Engineer: Which surface of the target, a bacterial DUF1573 domain-containing protein, does this nanobody cover?

The target sequence: MRNALIACALIIGLQTGPEMQLVPPKLELHADSAGFAQGRVKVLNRGGEPLQLRKVVPSCKCAAATVLTNPIYPLEVGEILVHINTRDWRDSISTVELEIESNAAPTRYVVTVHRRR

The starting nanobody: QVQLVESGGGLVQAGDSLTLSCAASGRTFSIFVMGWFRQHPGKEREFVASINLKKGTAYYADSVKGRFTISRDDVKNMVYLQMNSLKPEDTAVYYCAAFASSWRGGTLVIDLYWGQGTQVTVSS

Folding the sequences together gives this model.
Amino acid sequence: MRNALIACALIIGLQTGPEMQLVPPKLELHADSAGFAQGRVKVLNRGGEPLQLRKVVPSCKCAAATVLTNPIYPLEVGEILVHINTRDWRDSISTVELEIESNAAPTRYVVTVHRRR
Amino acid sequence: QVQLVESGGGLVQAGDSLTLSCAASGRTFSIFVMGWFRQHPGKEREFVASINLKKGTAYYADSVKGRFTISRDDVKNMVYLQMNSLKPEDTAVYYCAAFASSWRGGTLVIDLYWGQGTQVTVSS
């Protein structure tokens, strides 16, 4: 139902707004002997405007995320530091999702953690 | 397809100025951001500066603010990096980079293009 003019306006908006690309696309971590895992996620701004990271919300209280770079300028790469405490986990492998809230489209990021017994 | 060619690198003394140039060719109308990265020996490429070609707004890494200026020449499809008050720690290979967009199979694709790099060496 959208005409060509509406489609062109949306494309132009995407080219000029912020756009997040996460590297790696998902994170694989291994917990240490004390049951803690940590890792870094690179955040590339593929858009034309500054990317403002507002909040990173983990799916469980076992995890915390720290935004190390904010704002992230066009072409710039920022970092998010991820810490996960697996000591109360029952399983040897499990996932945590991070909901990354920003002035770009909301993004869900998957972290898989391998835990020793 | 976009091609980027840097020029203007060289050997200079601490305190000197140097201007890098990046010439874009090919589908230059599709480029919406251009910028500069640098790579110190043994390290990953790091962001230096970028410019939004639609708005003309420039952005800088903290380490170069006040010393470096990015600018453009729309007629020549050129982007410049004016580097003032150079320090030995500015020694690196400098790369031009660009984001360009295109439609492929009904999907908007953003591609990142790199130049080949130009060496800047700042001696004490």
């Amino acid at each position: 139902m959208r005409n060509a003019l509406i489609a062109c306006a949306l494309i132009i908006g995407l080219q000029t707004g912020p756009e997040m690309q996460l590297v790696p696309p998902k994170l694989e971590l291994h917990a240490d002997s004390a049951g803690f895992a940590q890792g870094r996620v690179k955040v590339l701004n593929r858009g034309g405007e500054p990317l403002q990271l507002r909040k990173v919300v983990p799916s469980c209280k076992c995890a915390a995320a720290t935004v190390l770079t904010n704002p992230i300028y066009p072409l710039e790469v920022g970092e998010i530091l991820v810490h996960i405490n697996t000591r109360d986990w029952r399983d040897s492998i499990s996932t945590v999702e991070l909901e990354i809230e920003s002035n770009a489209a909301p993004t869900r990021y998957v972290v898989t953690v391998h835990r020793r017994r | 397809q976009v091609q980027l060619v840097e020029s203007g690198g060289g050997l200079v003394q601490a305190g000197d100025s140097l201007t890098l140039s990046c010439a874009a060719s090919g589908r230059t109308f599709s480029i919406f951001v251009m910028g500069w990265f640098r790579q110190h020996p043994g390290k990953e490429r790091e962001f230096v500066a970028s410019i939004n070609l639609k708005k003309g707004t420039a952005y800088y890494a903290d380490s170069v603010k006040g010393r470096f200026t990015i600018s453009r020449d729309d007629v020549k499809n050129m982007v410049y990096l004016q580097m003032n008050s150079l320090k030995p720690e500015d020694t690196a290979v400098y790369y031009c980079a660009a984001f360009a967009s295109s439609w492929r199979g009904g999907t908007l694709v953003i591609d990142l293009y790199w130049g080949q790099g130009t060496q800047v060496t700042v001696s004490s």

Analyst: It covers part of the target's N-terminal helical stretch, the loop from Arg46 to Pro50, and the neighboring segment from Tyr73 to Glu76. Every structure and binding effect discussed here is computed, not measured. Numbering is sequential along each chain, with no antibody scheme, and mutations are always in the binder.

Engineer: The first trial makes T57S and F99Y. Thr57 has no steady contact, while Phe99 in CDR3 lies against target Leu44, Asn45, Arg46 and Leu75. Is the variant predicted to bind less well than the start?

Analyst: No, better, so both mutations are carried forward. Ser57 still has no steady partner. Tyr99 gives up Leu44 but hydrogen-bonds to the target's Asn45 backbone, which may help, though neither mutation is tried alone.

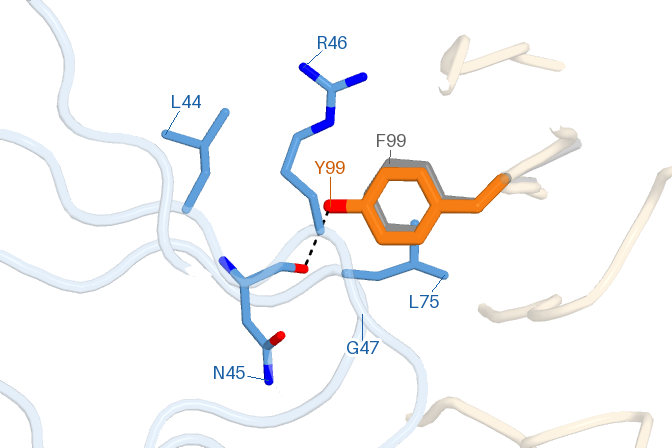
F99Y beside target Asn45, Arg46 and Leu75, with the old side chain gray, the new one orange and target residues blue. Dashes in these pictures mark polar contacts in a single prediction; some don't hold up in repeat predictions, and the text doesn't count them.

Engineer: Next come G35P and I110L. Gly35 in CDR1 grazes target Leu75, and Ile110 in CDR3 rests on target Arg46, with a backbone hydrogen bond to it. Does predicted binding go up?

Analyst: No, it is far worse, and the pair is dropped. No reliable pose emerges. Proline may distort the binder's strand near Leu75, but leucine's different branching could also matter.

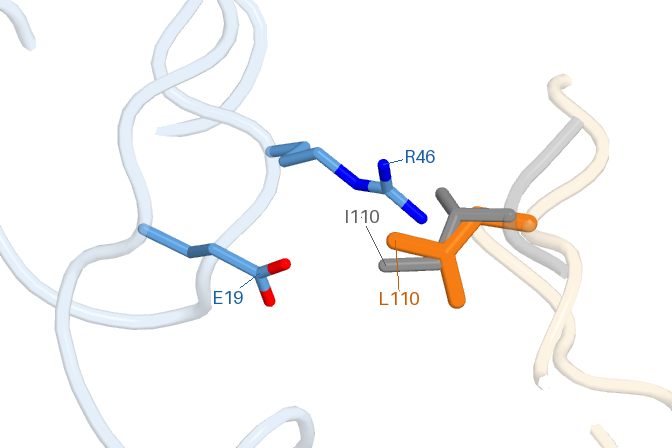
I110L near target Glu19 and Arg46.

Engineer: Take F32N with N52H. Phe32 in CDR1 touches target Gln15 and Gly47, and Asn52 in CDR2 hydrogen-bonds to the target's Gly48 backbone. Does modelled affinity improve?

Analyst: No, it drops steeply, and the complex is too uncertain to read. Asparagine lacks the broad face of a ring, and histidine may not fit the backbone bond, so either could be responsible.

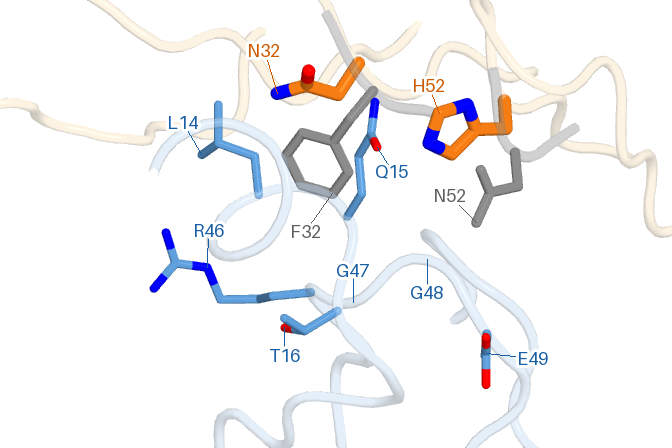
F32N and N52H near target Gln15, Gly47 and Gly48.

Engineer: Now F32N comes with Y99I, replacing the tyrosine that contacts target Asn45, Arg46 and Leu75. Does that compromise predicted recognition?

Analyst: Yes, severely, again without a dependable pose. Losing the ring at binder position 32 is common to this trial and the previous one, which makes it a suspect without isolating it.

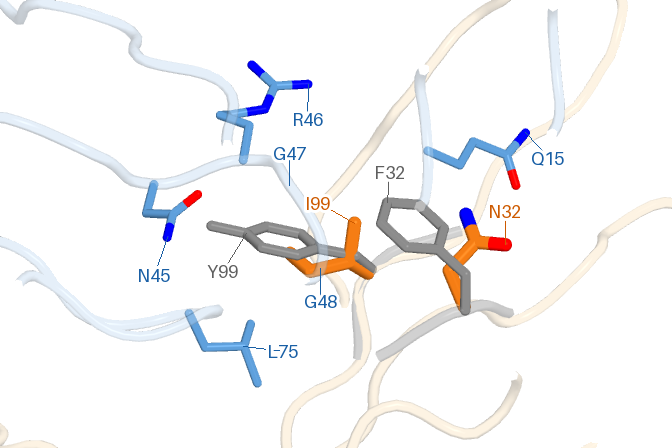
Y99I and F32N, laid onto the earlier design's pose, near target Gln15, Arg46 and Leu75.

Engineer: Ser50 in CDR2 hydrogen-bonds to the target's Pro74 backbone, and both it and Ala97 in CDR3 touch target Leu75. How do S50R and A97F change predicted affinity?

Analyst: They probably lower it greatly, and no convincing complex forms. Two small side chains become large ones, plausibly filling the space Leu75 needs.

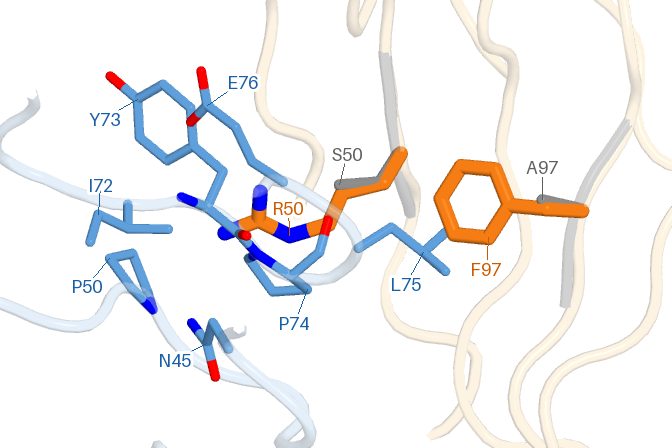
S50R and A97F, laid onto the earlier design's pose, around target Pro74 and Leu75.

Engineer: S50P changes that serine again, alongside Y59G. Tyr59 in CDR2 lies against target Pro50, Tyr73 and Pro74. Would the variant be expected to bind weaker or stronger than the best design so far?

Analyst: Much weaker, most likely, with no trustworthy pose. Proline cannot donate serine's hydrogen bond, and glycine leaves nothing to cover those target rings. Either loss could contribute.

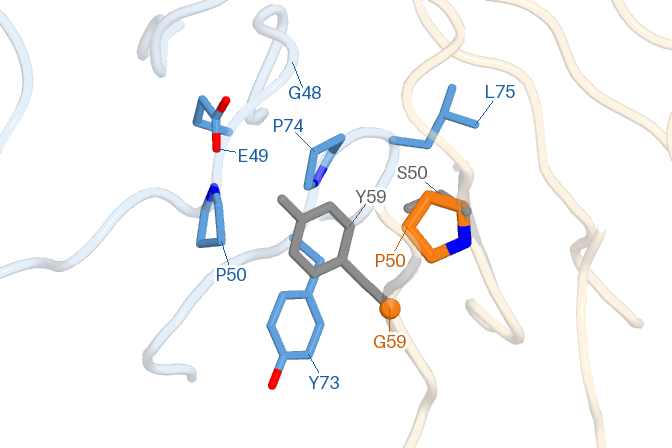
Y59G and S50P, laid onto the earlier design's pose, near target Pro50, Tyr73 and Pro74.

Engineer: Y99R replaces the tyrosine beside target Arg46, and S101A replaces a CDR3 serine hydrogen-bonded to target Gln15. Is this variant predicted to bind less well?

Analyst: Yes, less well. Arg99 forms a salt bridge with target Glu19 and hydrogen-bonds to Gln15 and the Arg46 backbone, but it leaves Leu75 and sits near Arg46's positive charge. Ala101 has no steady contact. Repulsion and lost packing may outweigh the new bonds.

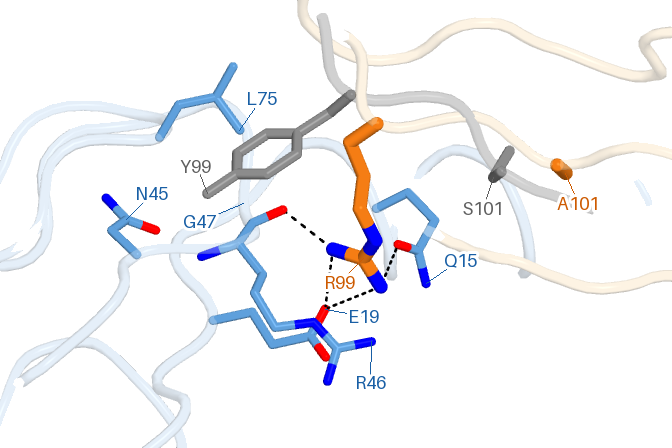
Y99R and S101A near target Gln15, Glu19 and Arg46.

Engineer: Next are K54T and S101H. Lys54 in CDR2 currently has no steady partner, and Ser101 has its bond to target Gln15. Does binding go up in the model?

Analyst: No, it is worse. Thr54 only brushes target Ile6 and Thr16. His101 trades the hydrogen bond for contact with target Leu14, and binder Trp103 loses target Ile11. The larger side chain may disturb how CDR3 meets the helix.

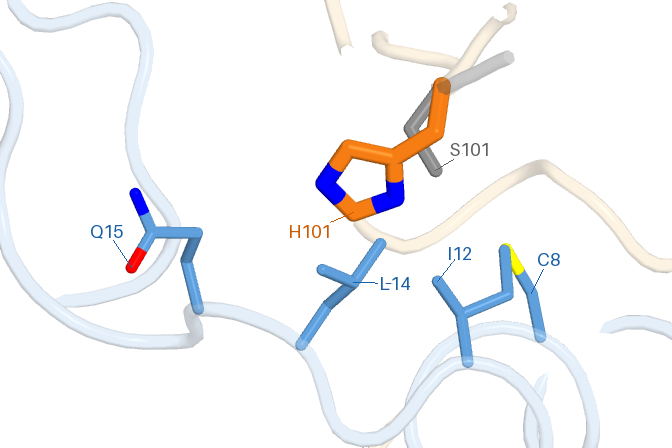
S101H near target Leu14 and Gln15, with the old binder laid onto the new pose.

Engineer: Consider V33F with S50G. Val33 in CDR1 and Ser50 both contact target Pro74 and Leu75. Does predicted affinity improve?

Analyst: No, it falls sharply. Phe33 keeps those contacts and adds target Gly48, but Gly50 has no steady contact and binder Tyr59 loses Pro74. The extra bulk apparently cannot make up for serine's hydrogen bond, or itself crowds the site.

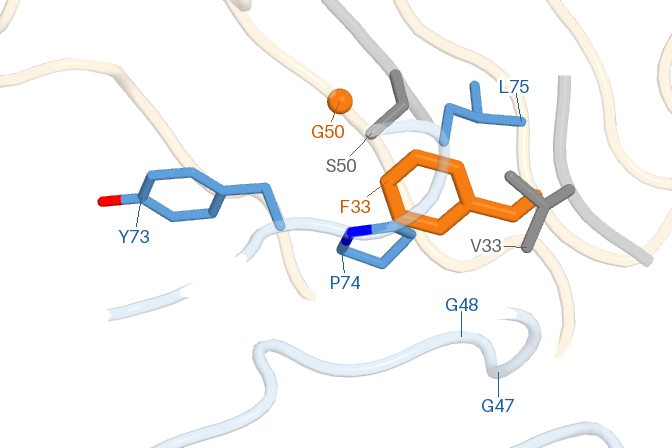
V33F and S50G around target Gly48, Pro74 and Leu75.

Engineer: F32Y changes the ring against target Gln15 and Gly47, and I110V shortens the side chain on target Arg46. Is predicted recognition compromised?

Analyst: No, it improves, and this becomes the best design so far. Tyr32 keeps its contacts and hydrogen-bonds to the Arg46 backbone, while both it and Val110 reach target Leu14. Binder Asn52 gains a bond to the Gln15 backbone, although binder Tyr99 and Ser101 lose their hydrogen bonds. The pair seems to grip helix and loop together.

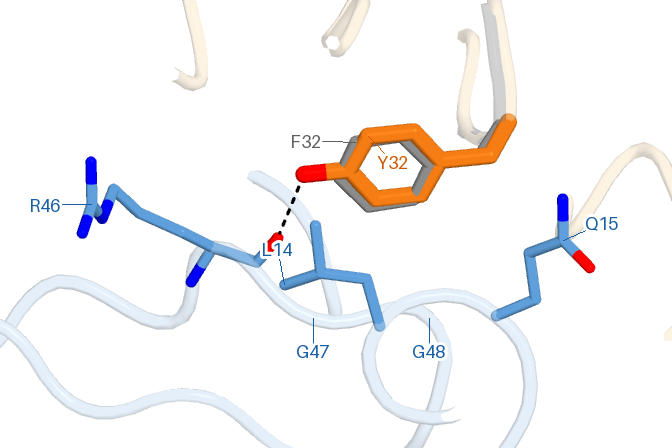
F32Y among target Leu14, Gln15, Arg46 and Gly47.

Engineer: On that design, Lys55 in CDR2 touches target Thr16 and forms a salt bridge with Glu49, while Ser101 skims target Ile11 and Leu14. How do K55T and S101Y change predicted affinity?

Analyst: They probably lower it. Thr55 has no steady contact. Tyr101 settles on Ile11, but binder Tyr32 loses Leu14 and Asn52 loses its Gln15 bond. The missing charge pair and added bulk by the helix are both plausible causes.

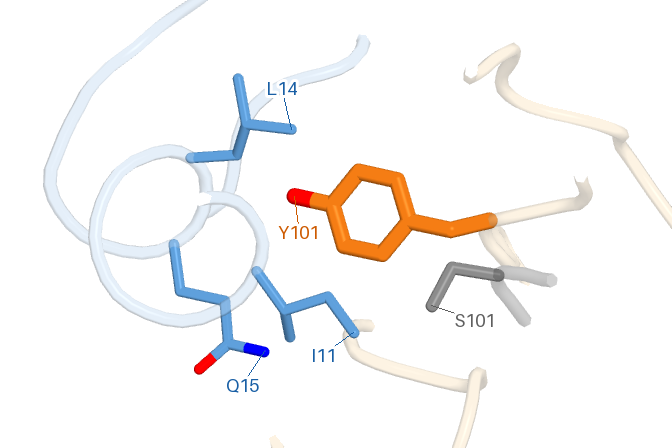
S101Y beside target Ile11, Leu14 and Gln15.

Engineer: Y32L replaces the tyrosine spanning the target's helix and loop. It comes with W103Y in CDR3, where Trp103 touches target Ala7 and Leu10. Would predicted binding be weaker or stronger?

Analyst: Far weaker, most likely. The pose shifts, neither new residue holds a steady contact, and binder Asn52 and Lys54 let go of target Gln15. Leucine has neither ring nor hydroxyl, which may matter, though the tryptophan is gone too.

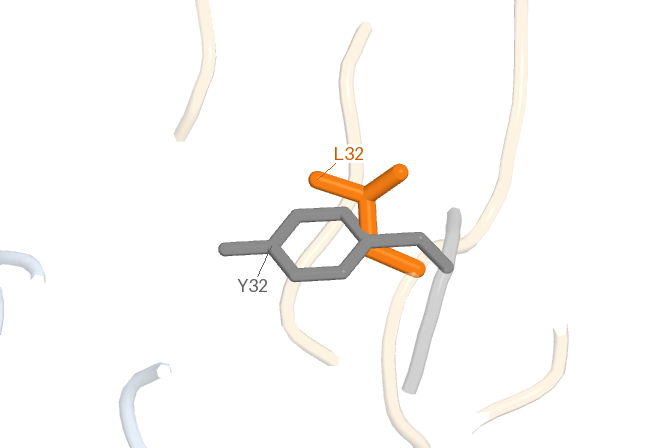
Y32L, with the old binder laid onto the new pose and no target residue close enough to draw.

Engineer: Now W103M replaces that tryptophan, with K54I at a lysine that now touches target Gln15. Does the variant bind less well in the prediction?

Analyst: No, about as well, so the best design so far stays. Ile54 keeps Gln15 and Met103 keeps target Ala7, though it loses Leu10 and binder Leu108 loses target Ile11. Neither the charge nor the large ring appears essential here.

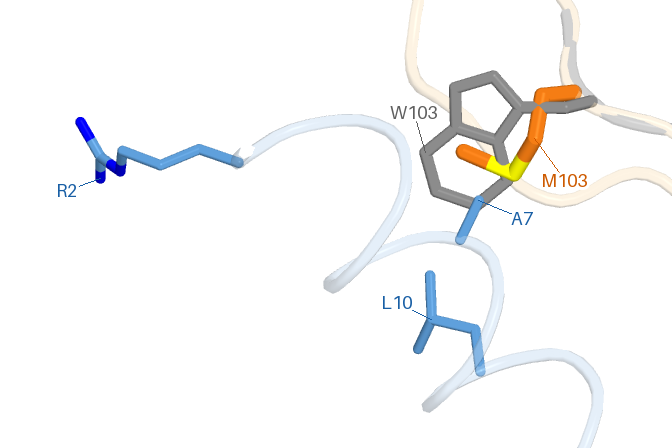
W103M near target Ala7 and Leu10.

Engineer: Gly35 and CDR3's Ala98 each make only glancing contact with target Leu75. Do G35K and A98V make predicted binding better?

Analyst: No, far worse, and the binder finds no credible pose. Both add bulk where room is probably scarce, and lysine may also bury a charge beside the leucine.

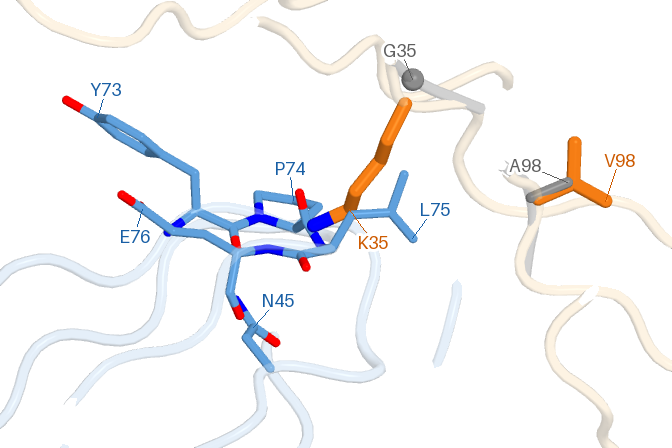
G35K and A98V, laid onto the earlier design's pose, near target Leu75.

Engineer: Y32S replaces the tyrosine on target Leu14, Gln15, Arg46 and Gly47. L112Y replaces a CDR3 leucine that just reaches target Leu75. Does computed affinity improve?

Analyst: No, it drops steeply, leaving no pose to rely on. Serine has a hydroxyl but lacks tyrosine's reach and flat surface, and Tyr112 might crowd Leu75.

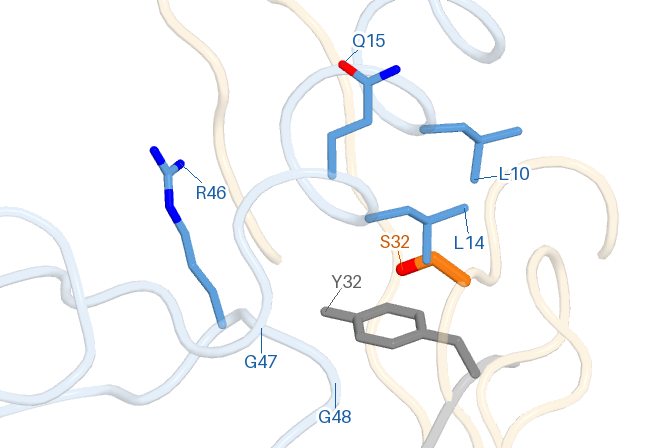
Y32S near target Leu14, Gln15, Arg46 and Gly47.

Engineer: Y32R changes the same tyrosine, and Y99F restores the original residue against target Asn45, Arg46 and Leu75. Does this compromise modelled recognition?

Analyst: Yes, badly. Arg32 keeps the Arg46 backbone bond and forms a salt bridge with target Glu19, but loses the packing on Leu14, Gln15 and Gly47. Phe99 touches target Leu44, Arg46 and Leu75, much as it did originally. That suggests polar bonds cannot replace the ring at position 32.

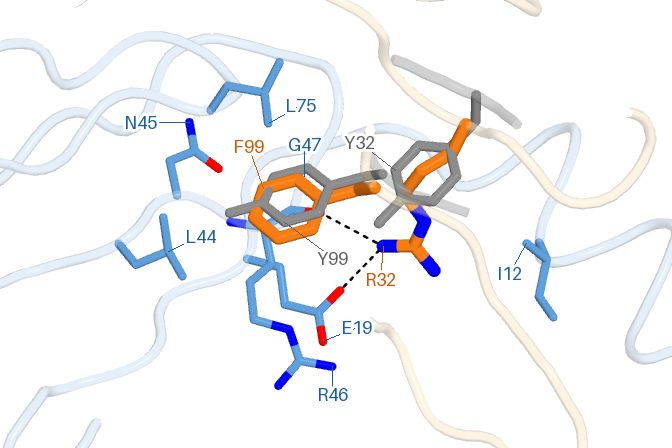
Y32R and Y99F near target Glu19, Leu44, Arg46 and Leu75.

Engineer: Tyr59 now hydrogen-bonds to target Glu49 while covering Pro50, Tyr73 and Pro74, and Ser101 still skims the helix. How do Y59V and S101W change expected affinity?

Analyst: They probably lower it greatly, and the pose is unresolved. Valine offers neither the ring nor the hydrogen bond, and tryptophan may be too large beside the helix.

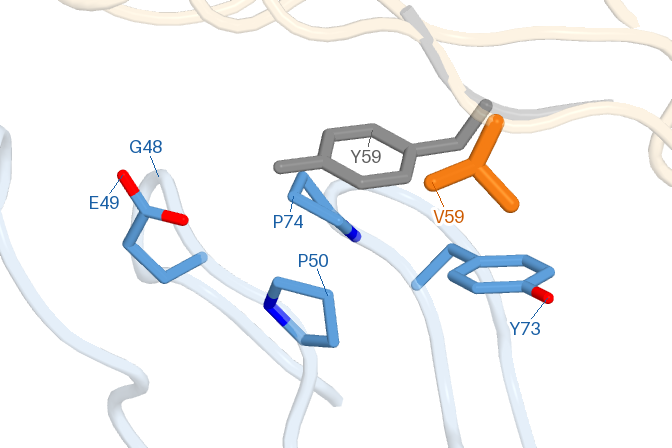
Y59V, laid onto the earlier design's pose, near target Glu49, Pro50, Tyr73 and Pro74.

Engineer: Take Y99A with L112I. Tyr99 lies on target Asn45, Arg46 and Leu75, and Leu112 grazes Leu75. Would predicted binding be weaker or stronger than for the best design so far?

Analyst: Stronger, most likely, and both mutations are kept. Ala99 touches only Leu75, while Ile112 packs against target Leu44 and Leu75. Binder Ser50 loses Leu75 and trades its hydrogen bond for packing on target Pro74. Alanine may make room for isoleucine, so the gain could depend on the pairing.

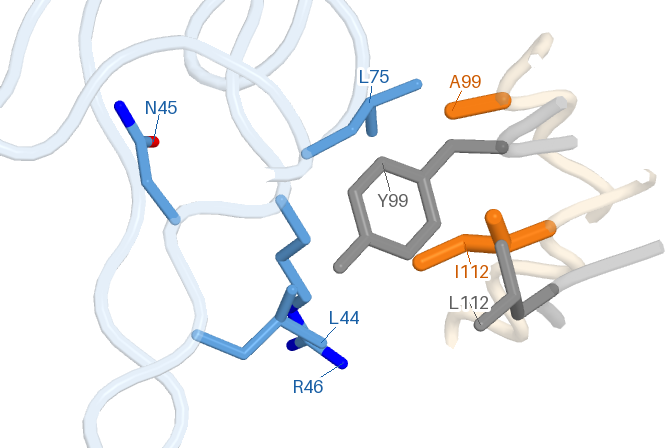
Y99A and L112I near target Leu44, Arg46 and Leu75.

Engineer: Which design is best overall?

Analyst: That last one, which differs from the start by F32Y, T57S, F99A, I110V and L112I. It is predicted to bind far better than the start, with a confidently modelled interface.

Its sequence: QVQLVESGGGLVQAGDSLTLSCAASGRTFSIYVMGWFRQHPGKEREFVASINLKKGSAYYADSVKGRFTISRDDVKNMVYLQMNSLKPEDTAVYYCAAAASSWRGGTLVVDIYWGQGTQVTVSS

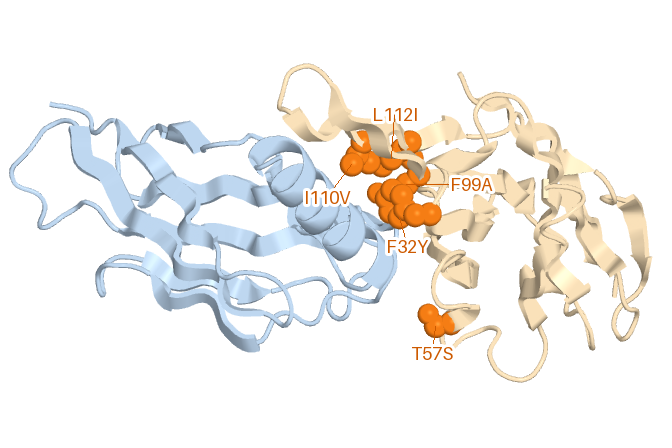
The final complex, with the target pale blue, the binder pale orange and side chains that differ from the start as orange spheres.

Engineer: What does this target want from a binder?

Analyst: The predictions favor an aromatic ring at binder position 32, with tyrosine covering target Leu14 and Gly47 and bonding to the Arg46 backbone. Binder Leu108 and Val110 add nonpolar contact along the helix.

Around target Leu75, they favor a close nonpolar fit from binder Val33, Phe37, Ala99 and Ile112, with small residues at 35, 50, 97 and 98. Position 99 need not be aromatic, at least alongside Ile112.

At the target's Gly48 to Pro50 stretch, they favor binder Asn52, Ser57 and Tyr59 as hydrogen-bond partners for Glu49, with Lys55 alongside and the Tyr59 ring on Pro50 and Tyr73. Binder positions 54 and 103 appear more tolerant.

They disfavor losing the ring at 32 or 59, adding bulk at 101 or in the small positions around Leu75, putting proline at 35 or 50, and trading packing for a salt bridge to target Glu19. Since every trial changes two residues, each single-position preference remains an inference.